Editing an antibody Fv against a putative transcriptional regulator

The target was a putative transcriptional regulator from Thermoanaerobacteraceae.

Target sequence: MKNTKRINLIRIRKNNGLKVKDIANLLGISMSHYYKIEEGIRNPNLETSIKLSKILGSTIEELFSIDKLDDSSQKAV

Starting Fv, numbered sequentially along each chain: VH: EVQLQESGAELMKPGASVKISCKATGYNFKDDDIEWIKQRPGHSLEWIGEIDPASGQKYYNEKVKGKVTFTADASSNTAYMQLSSLTSEDSAVYYCARDELKKFYWGQGTTLTVSS VL: DIELTQSPATLSVTPGDSVSLSCRASQSVDNYLHWYQQKSHESPRLLIKYASTLESGIPSRFSGSGSGTDFTLSINSVETEDFGVYFCQQVKSQHLTFGGGTKLDIK

Structure prediction before any mutation:
Amino acid sequence: MKNTKRINLIRIRKNNGLKVKDIANLLGISMSHYYKIEEGIRNPNLETSIKLSKILGSTIEELFSIDKLDDSSQKAV
Amino acid sequence: EVQLQESGAELMKPGASVKISCKATGYNFKDDDIEWIKQRPGHSLEWIGEIDPASGQKYYNEKVKGKVTFTADASSNTAYMQLSSLTSEDSAVYYCARDELKKFYWGQGTTLTVSS
Amino acid sequence: DIELTQSPATLSVTPGDSVSLSCRASQSVDNYLHWYQQKSHESPRLLIKYASTLESGIPSRFSGSGSGTDFTLSINSVETEDFGVYFCQQVKSQHLTFGGGTKLDIK
């Protein structure tokens, strides 16, 4: 699996008005751990993924897509 | 001031187990992962793994499978690494490090000597 | 695992010389590469973070360049306190890796 910065996750977190400290605390993980998830260095486990989906109001697929950005500039959609 | 204080040097016999401690001060212990790094004499640094002290989640270098166990005690702001079934290849300096967003703050190192 | 290859293994210089140390990654690490100095019986000391950013408190004679797979640490006018071993570290992947080191010796 390629290590790719999770731009969708970052955008959705910011749109929800949450700082890294806020979301890490809600997930019960360290800020360093959460940062590694956003940077694509670490994959979240199932429990963390489910919590994150609920906190951000987004599907796991939308948050963690590694193949392309969820970007309206992509004309094929 | 961020400080990571490791336990003192250890002289051990083959087959024994040892537990190295890493006491953190100067920051909120649960905020950042603790990394563990091995350095044999005259060799480069080798990543052993890490622990998230907030969740207790652990990540190990595959090469240390079954050799190493991480724990963290938030009440004492201390991370631990246990090495089992010691051999002479475990003789090294062991560092703990605070991983603040990929910037490391290093402990002073713990020298482990395994000799028969 | 991302392999980091440092060259040369040893570099002997006279104080006042300028030197360049190489680190090559087996695959792209973007700018996720740090440089450390380590002296005998000491913990590593961070010099350069993210390929080119000088760490606070490090002399300006140190500089870093490169991205992707090829990285260079430069020391302009080596001083006697600069002798020791220099390591690169990639922080792109979960499995952190370090280069084999370059020993900087006095000639």

All structures and binding outcomes here were computational estimates, and none was measured.

1. For VH S55->N with VL S93->A, the model expected binding to fall. In CDR-H2, VH S55 had rested against target I29, whereas asparagine only grazed target G28 and I29. VL position 93 stayed at the margin with either side chain. The small serine probably fitted this target loop better, although the edits were not separated. The starting design remained the parent.

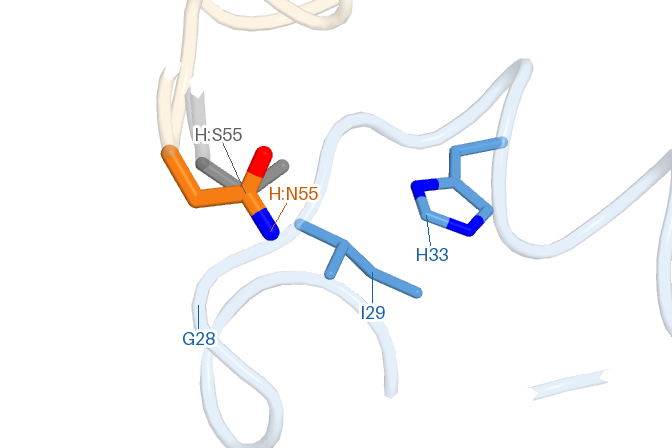
VH S55->N beside target G28, I29 and H33, with the old side chain gray, the new one orange and target residues blue. Dashes in these pictures mark polar contacts in a single prediction; the text goes by what most predictions agree on, which may be fewer bonds.

2. In the VH D33->V and D52->L candidate, the predicted hold on the target was far weaker. VH D33, in CDR-H1, had hydrogen-bonded to target S30 and formed salt bridges with target K36 and R42. VH D52, in CDR-H2, had hydrogen-bonded to target H33 and the S30 backbone. The candidate could not be placed reliably, so its contacts were unknown, but hydrocarbon side chains could supply none of those bonds. The parent was kept.

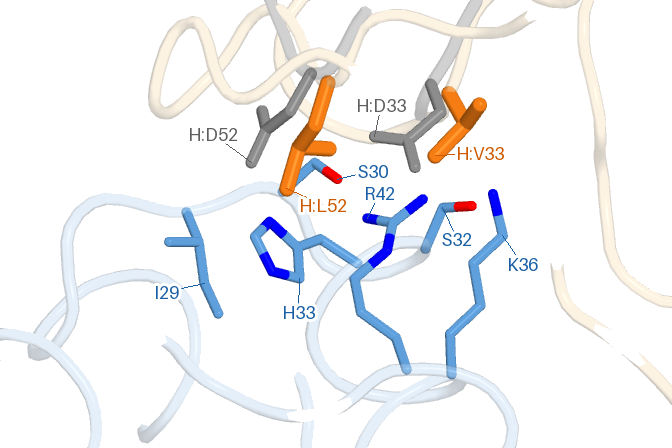
VH D33->V and D52->L laid onto the parent's pose, near target S30, H33, K36 and R42.

3. The candidate with VH L101->E and K102->L was predicted to bind more strongly than the parent. In CDR-H3, VH K102 had touched target I41 while holding its positive charge close to target K36. Leucine lay against target Y35, K36 and I41, plausibly replacing repulsion with nonpolar contact. VH E101 leaned on target Y35 as its predecessor had. VL Y50 gained a hydrogen bond to target Y35, and VL K92 shifted from target N3 to T4. Neither edit was tested alone, and both passed into the new parent.

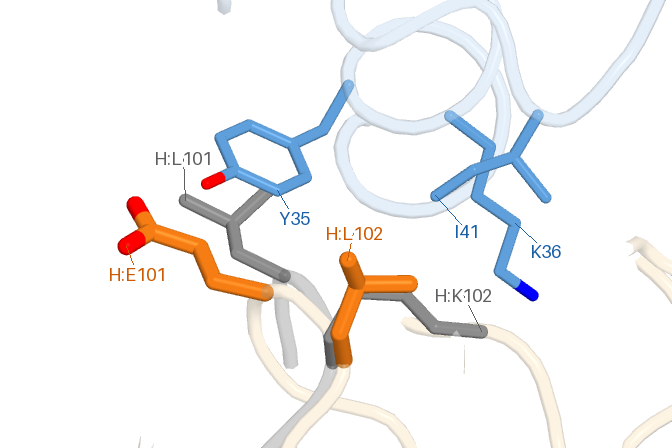
VH K102->L and L101->E near target Y35, K36 and I41, with the old binder laid onto the new pose.

4. For VH D52->I with VL Q94->Y, binding was expected to fall sharply. Isoleucine still touched target H33 but lost the aspartate's hydrogen bonds, and VH D33 lost its salt bridge to target R42. VL Y94 lay against that arginine and bonded to it through the backbone. New hydrogen bonds from VH D32 and Y59 apparently did not compensate. The loss of polar contacts at VH 52 was a likely cause, and both edits were dropped.

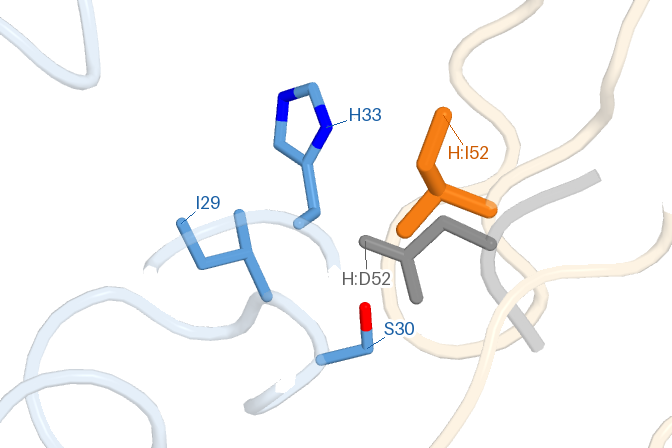
VH D52->I beside target I29, S30 and H33.

5. With VH D32->L and Y59->W, the modelled hold was stronger. In CDR-H2, VH Y59 had lain against target R42, and the larger tryptophan ring reached target H33 as well. VH D32 had contacted target S32, whereas leucine only brushed target S30 and S32. Broader aromatic contact or the removal of a charge might have helped, but their contributions could not be separated. This candidate became the parent.

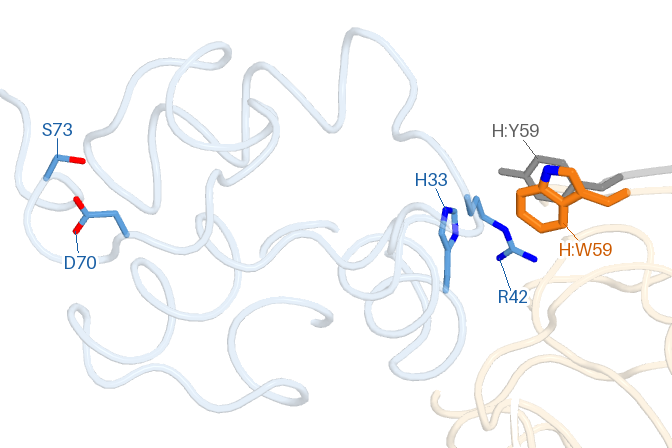
VH Y59->W with target H33, R42, D70 and S73.

6. The VH D33->P and D52->E candidate was computed to bind far less strongly than the parent. Proline still touched target S30 and S32, but had no charge for target K36 and R42 and no backbone NH to donate. The backbone bond to target S32 vanished, as did those from VH D31 to target M31 and S32. VH E52 bonded to target S30 but lost H33. Disturbed CDR-H1 backbone pairing probably contributed, and the parent stood.

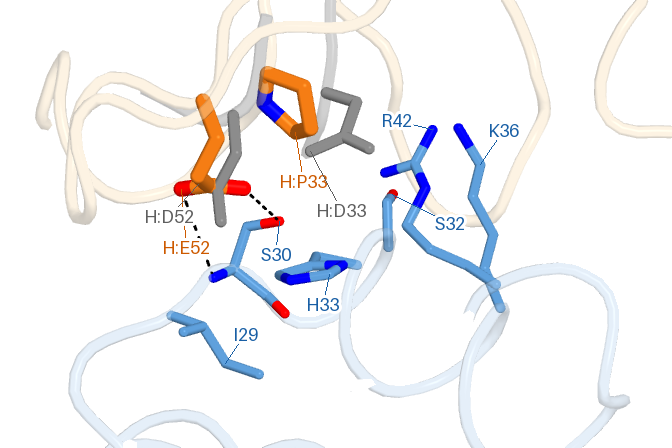
VH D33->P and D52->E among target S30, S32, H33, K36 and R42.

7. For VH Q57->N with VL S93->T, the model expected binding to hold about level. The shorter amide at VH 57 still skimmed target H33 but no longer reached target I29 or N45. Threonine, like serine, only grazed target I41. These conservative changes at the rim seemed to have little to gain or lose, and neither was kept.

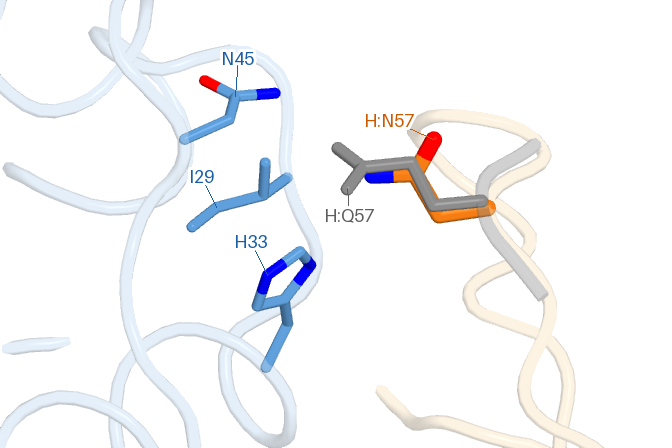
VH Q57->N near target I29, H33 and N45.

8. In the VH D52->E and S55->D candidate, the predicted grip was weaker. Glutamate preserved the aspartate's hydrogen bonds and added a bond to target S30, but VH D55 had only slight contact with target I29. VH D33 also lost its salt bridge to target R42, and VH W59 left target H33. The longer acid, or the adjacent negative charges, may have displaced neighbours, so intact local bonds were not enough. The parent was retained.

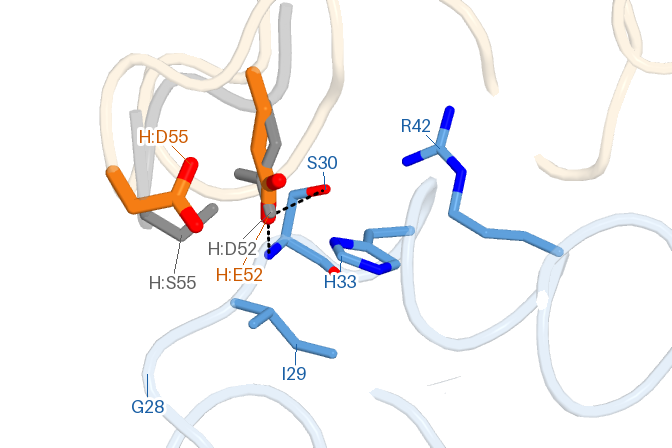
VH D52->E and S55->D beside target G28, I29, S30 and H33.

9. The candidate carrying VH K30->T and E101->K was predicted to bind about as strongly as the parent. VH 30 scarcely reached target S30 in either form. VH K101 rested on target Y35, as glutamate and leucine had, suggesting that this contact depended on the side chain's carbon stretch more than its charge. Neither edit was carried forward.

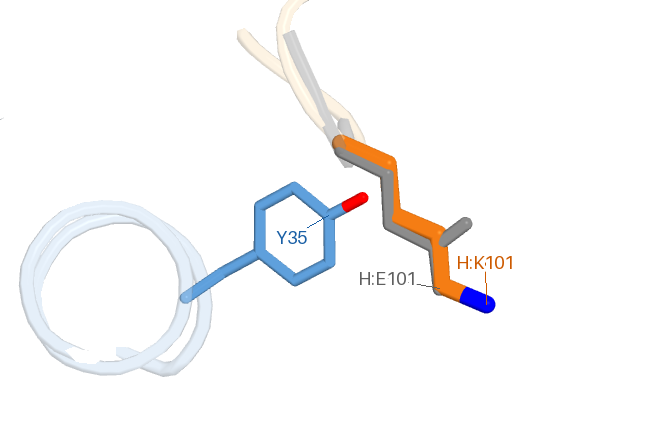
VH E101->K beside target Y35.

10. For VH L32->R and D33->S, binding was expected to stay much the same. Serine kept the hydrogen bonds to target S30 and S32 but gave up the salt bridges, while arginine gained contact with target M31. VH D52 exchanged its bond to target H33 for another to target S30. New contacts may have offset the losses, or the remaining VH acids may have sufficed. The parent did not change.

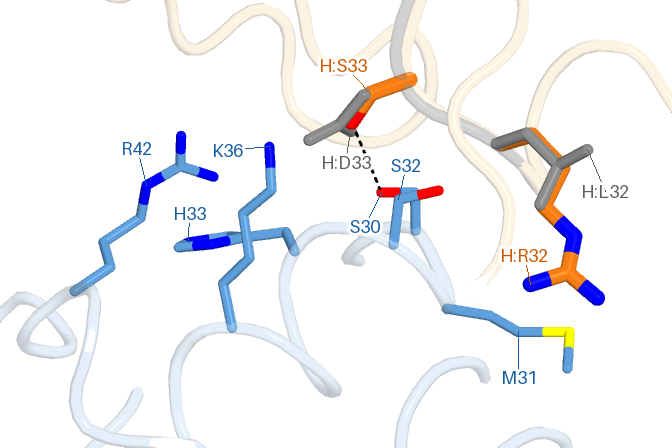
VH D33->S and L32->R near target S30, M31, S32, K36 and R42.

11. With VH D33->Y and VL K92->M, the computed hold was essentially unchanged. Tyrosine kept the backbone bond to target S32, lay along target S32, H33 and K36, and hydrogen-bonded to target R42. Those contacts perhaps made up for the salt bridges lost at VH 33 and VH E35. Unlike the loosely placed lysine, VL M92 settled against target N3 with a backbone hydrogen bond. Neither edit was adopted.

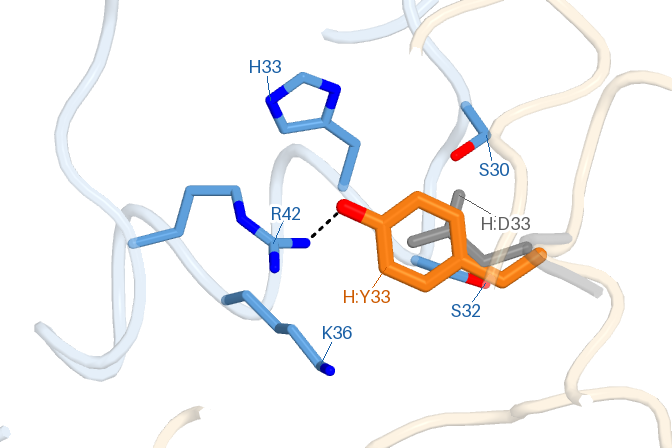
VH D33->Y among target S32, H33, K36 and R42.

12. The VH E50->Q and W59->D candidate was predicted to bind about as well as the parent. Neutral glutamine surrendered the salt bridges to target K36 and R42. Aspartate at VH 59 replaced the ring contacts with its own salt bridge to target R42. The arginine thus appeared able to take its acidic partner from either CDR-H2 position. The parent stayed in place.

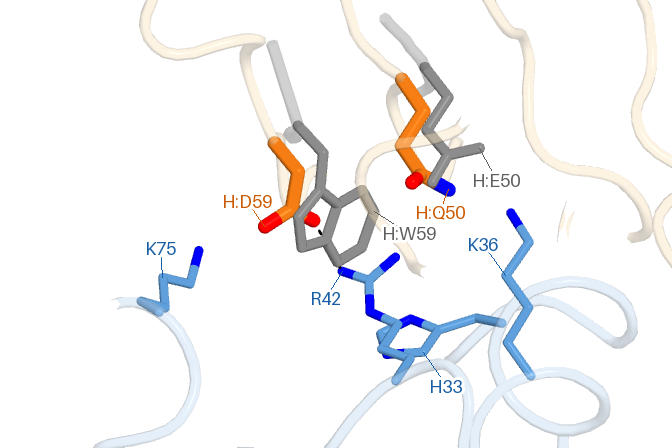
VH W59->D and E50->Q with target H33, K36, R42 and K75.

13. For VH D33->H and D99->H, the model expected binding to fall. Both histidines kept backbone bonds to target S32, but the salt bridges from VH 33 to target K36 and R42 disappeared, along with those from VH 99 and VH E35 to target K36. Since neutral residues had been tolerated at VH 33, the wider loss of acidic partners around the target lysine was a plausible cause. The edits were discarded.

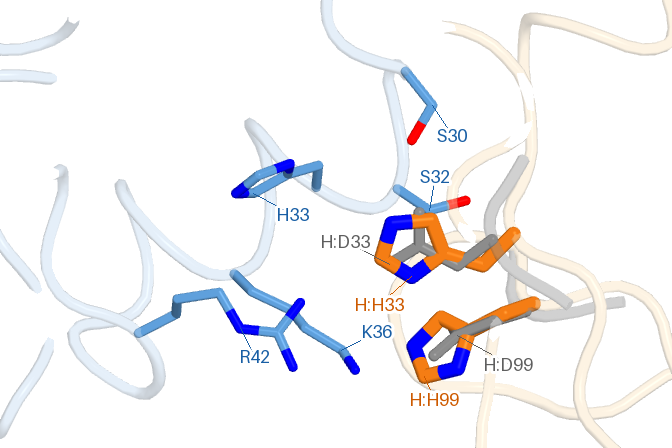
VH D33->H and D99->H near target S32, H33, K36 and R42.

14. In the VH D33->E and VL S93->I candidate, the modelled hold was about the same. Glutamate retained the salt bridges and the backbone bond to target S32, losing the bond to target S30 but touching target H33. VL I93 remained at the fringe of target I41. VH 33 seemed to have room for a longer acid, but the parent was kept.

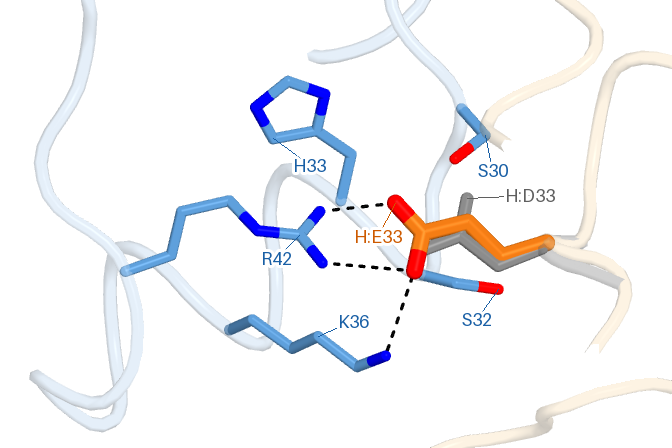
VH D33->E among target S30, S32, H33, K36 and R42.

15. The VH W59->Y and E101->K candidate was expected to bind about as strongly as the parent. Tyrosine kept contact with target R42 but not H33. Lysine still rested on target Y35, although VL Y50 lost its hydrogen bond there, and VL K92 regained a backbone bond to target N3. This result cautioned against crediting tryptophan alone for candidate 5. Neither edit was taken up.

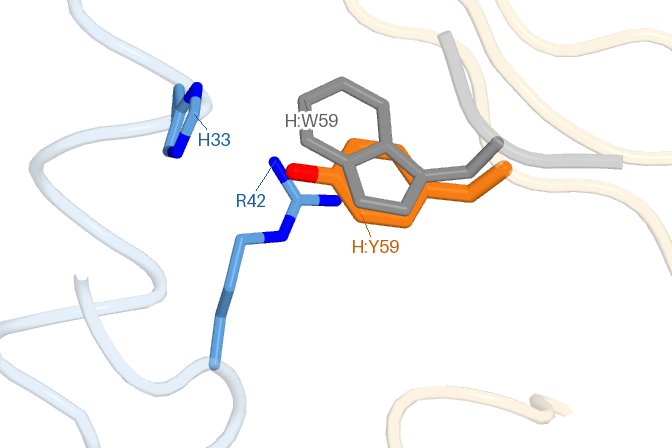
VH W59->Y beside target H33 and R42.

The best design was candidate 5, which carried VH D32->L, Y59->W, L101->E and K102->L. It was predicted to bind far better than the starting Fv, with a confidently modelled interface.

Final sequence: VH: EVQLQESGAELMKPGASVKISCKATGYNFKDLDIEWIKQRPGHSLEWIGEIDPASGQKWYNEKVKGKVTFTADASSNTAYMQLSSLTSEDSAVYYCARDEELKFYWGQGTTLTVSS VL: DIELTQSPATLSVTPGDSVSLSCRASQSVDNYLHWYQQKSHESPRLLIKYASTLESGIPSRFSGSGSGTDFTLSINSVETEDFGVYFCQQVKSQHLTFGGGTKLDIK

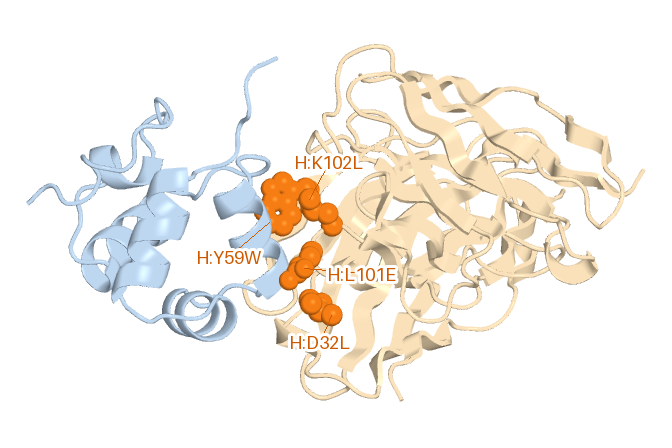
The final complex, with the target pale blue, the binder pale orange and side chains that differ from the start as orange spheres.

The predictions favored an acidic VH surface facing target K36 and R42, supplied by VH D33, E35, E50 and D99, together with backbone bonds from CDR-H1 to target M31 and S32. VH 33 also accepted serine, tyrosine or glutamate in the pairings tried. Beside target I29, S30 and H33, they favored the short acid VH D52 and the small VH S55; every candidate that replaced either fared worse, though always with another edit present.

Near target Y35, K36 and I41, the predictions favored nonpolar VH L102, introduced alongside a change at VH 101, where either charge served. Target R42 was suited by an aromatic ring at VH 59, or by an acid there when VH 50 was neutral. VL Y32 and Y50 offered hydrogen bonds to target E39 and Y35, respectively, while candidates with CDR-L3 edits brought no gain. The changes to avoid, as far as paired edits could show, were hydrophobic or longer side chains at VH 52, proline at VH 33, a positive charge at VH 102, and removing the acids at VH 33 and 99 together.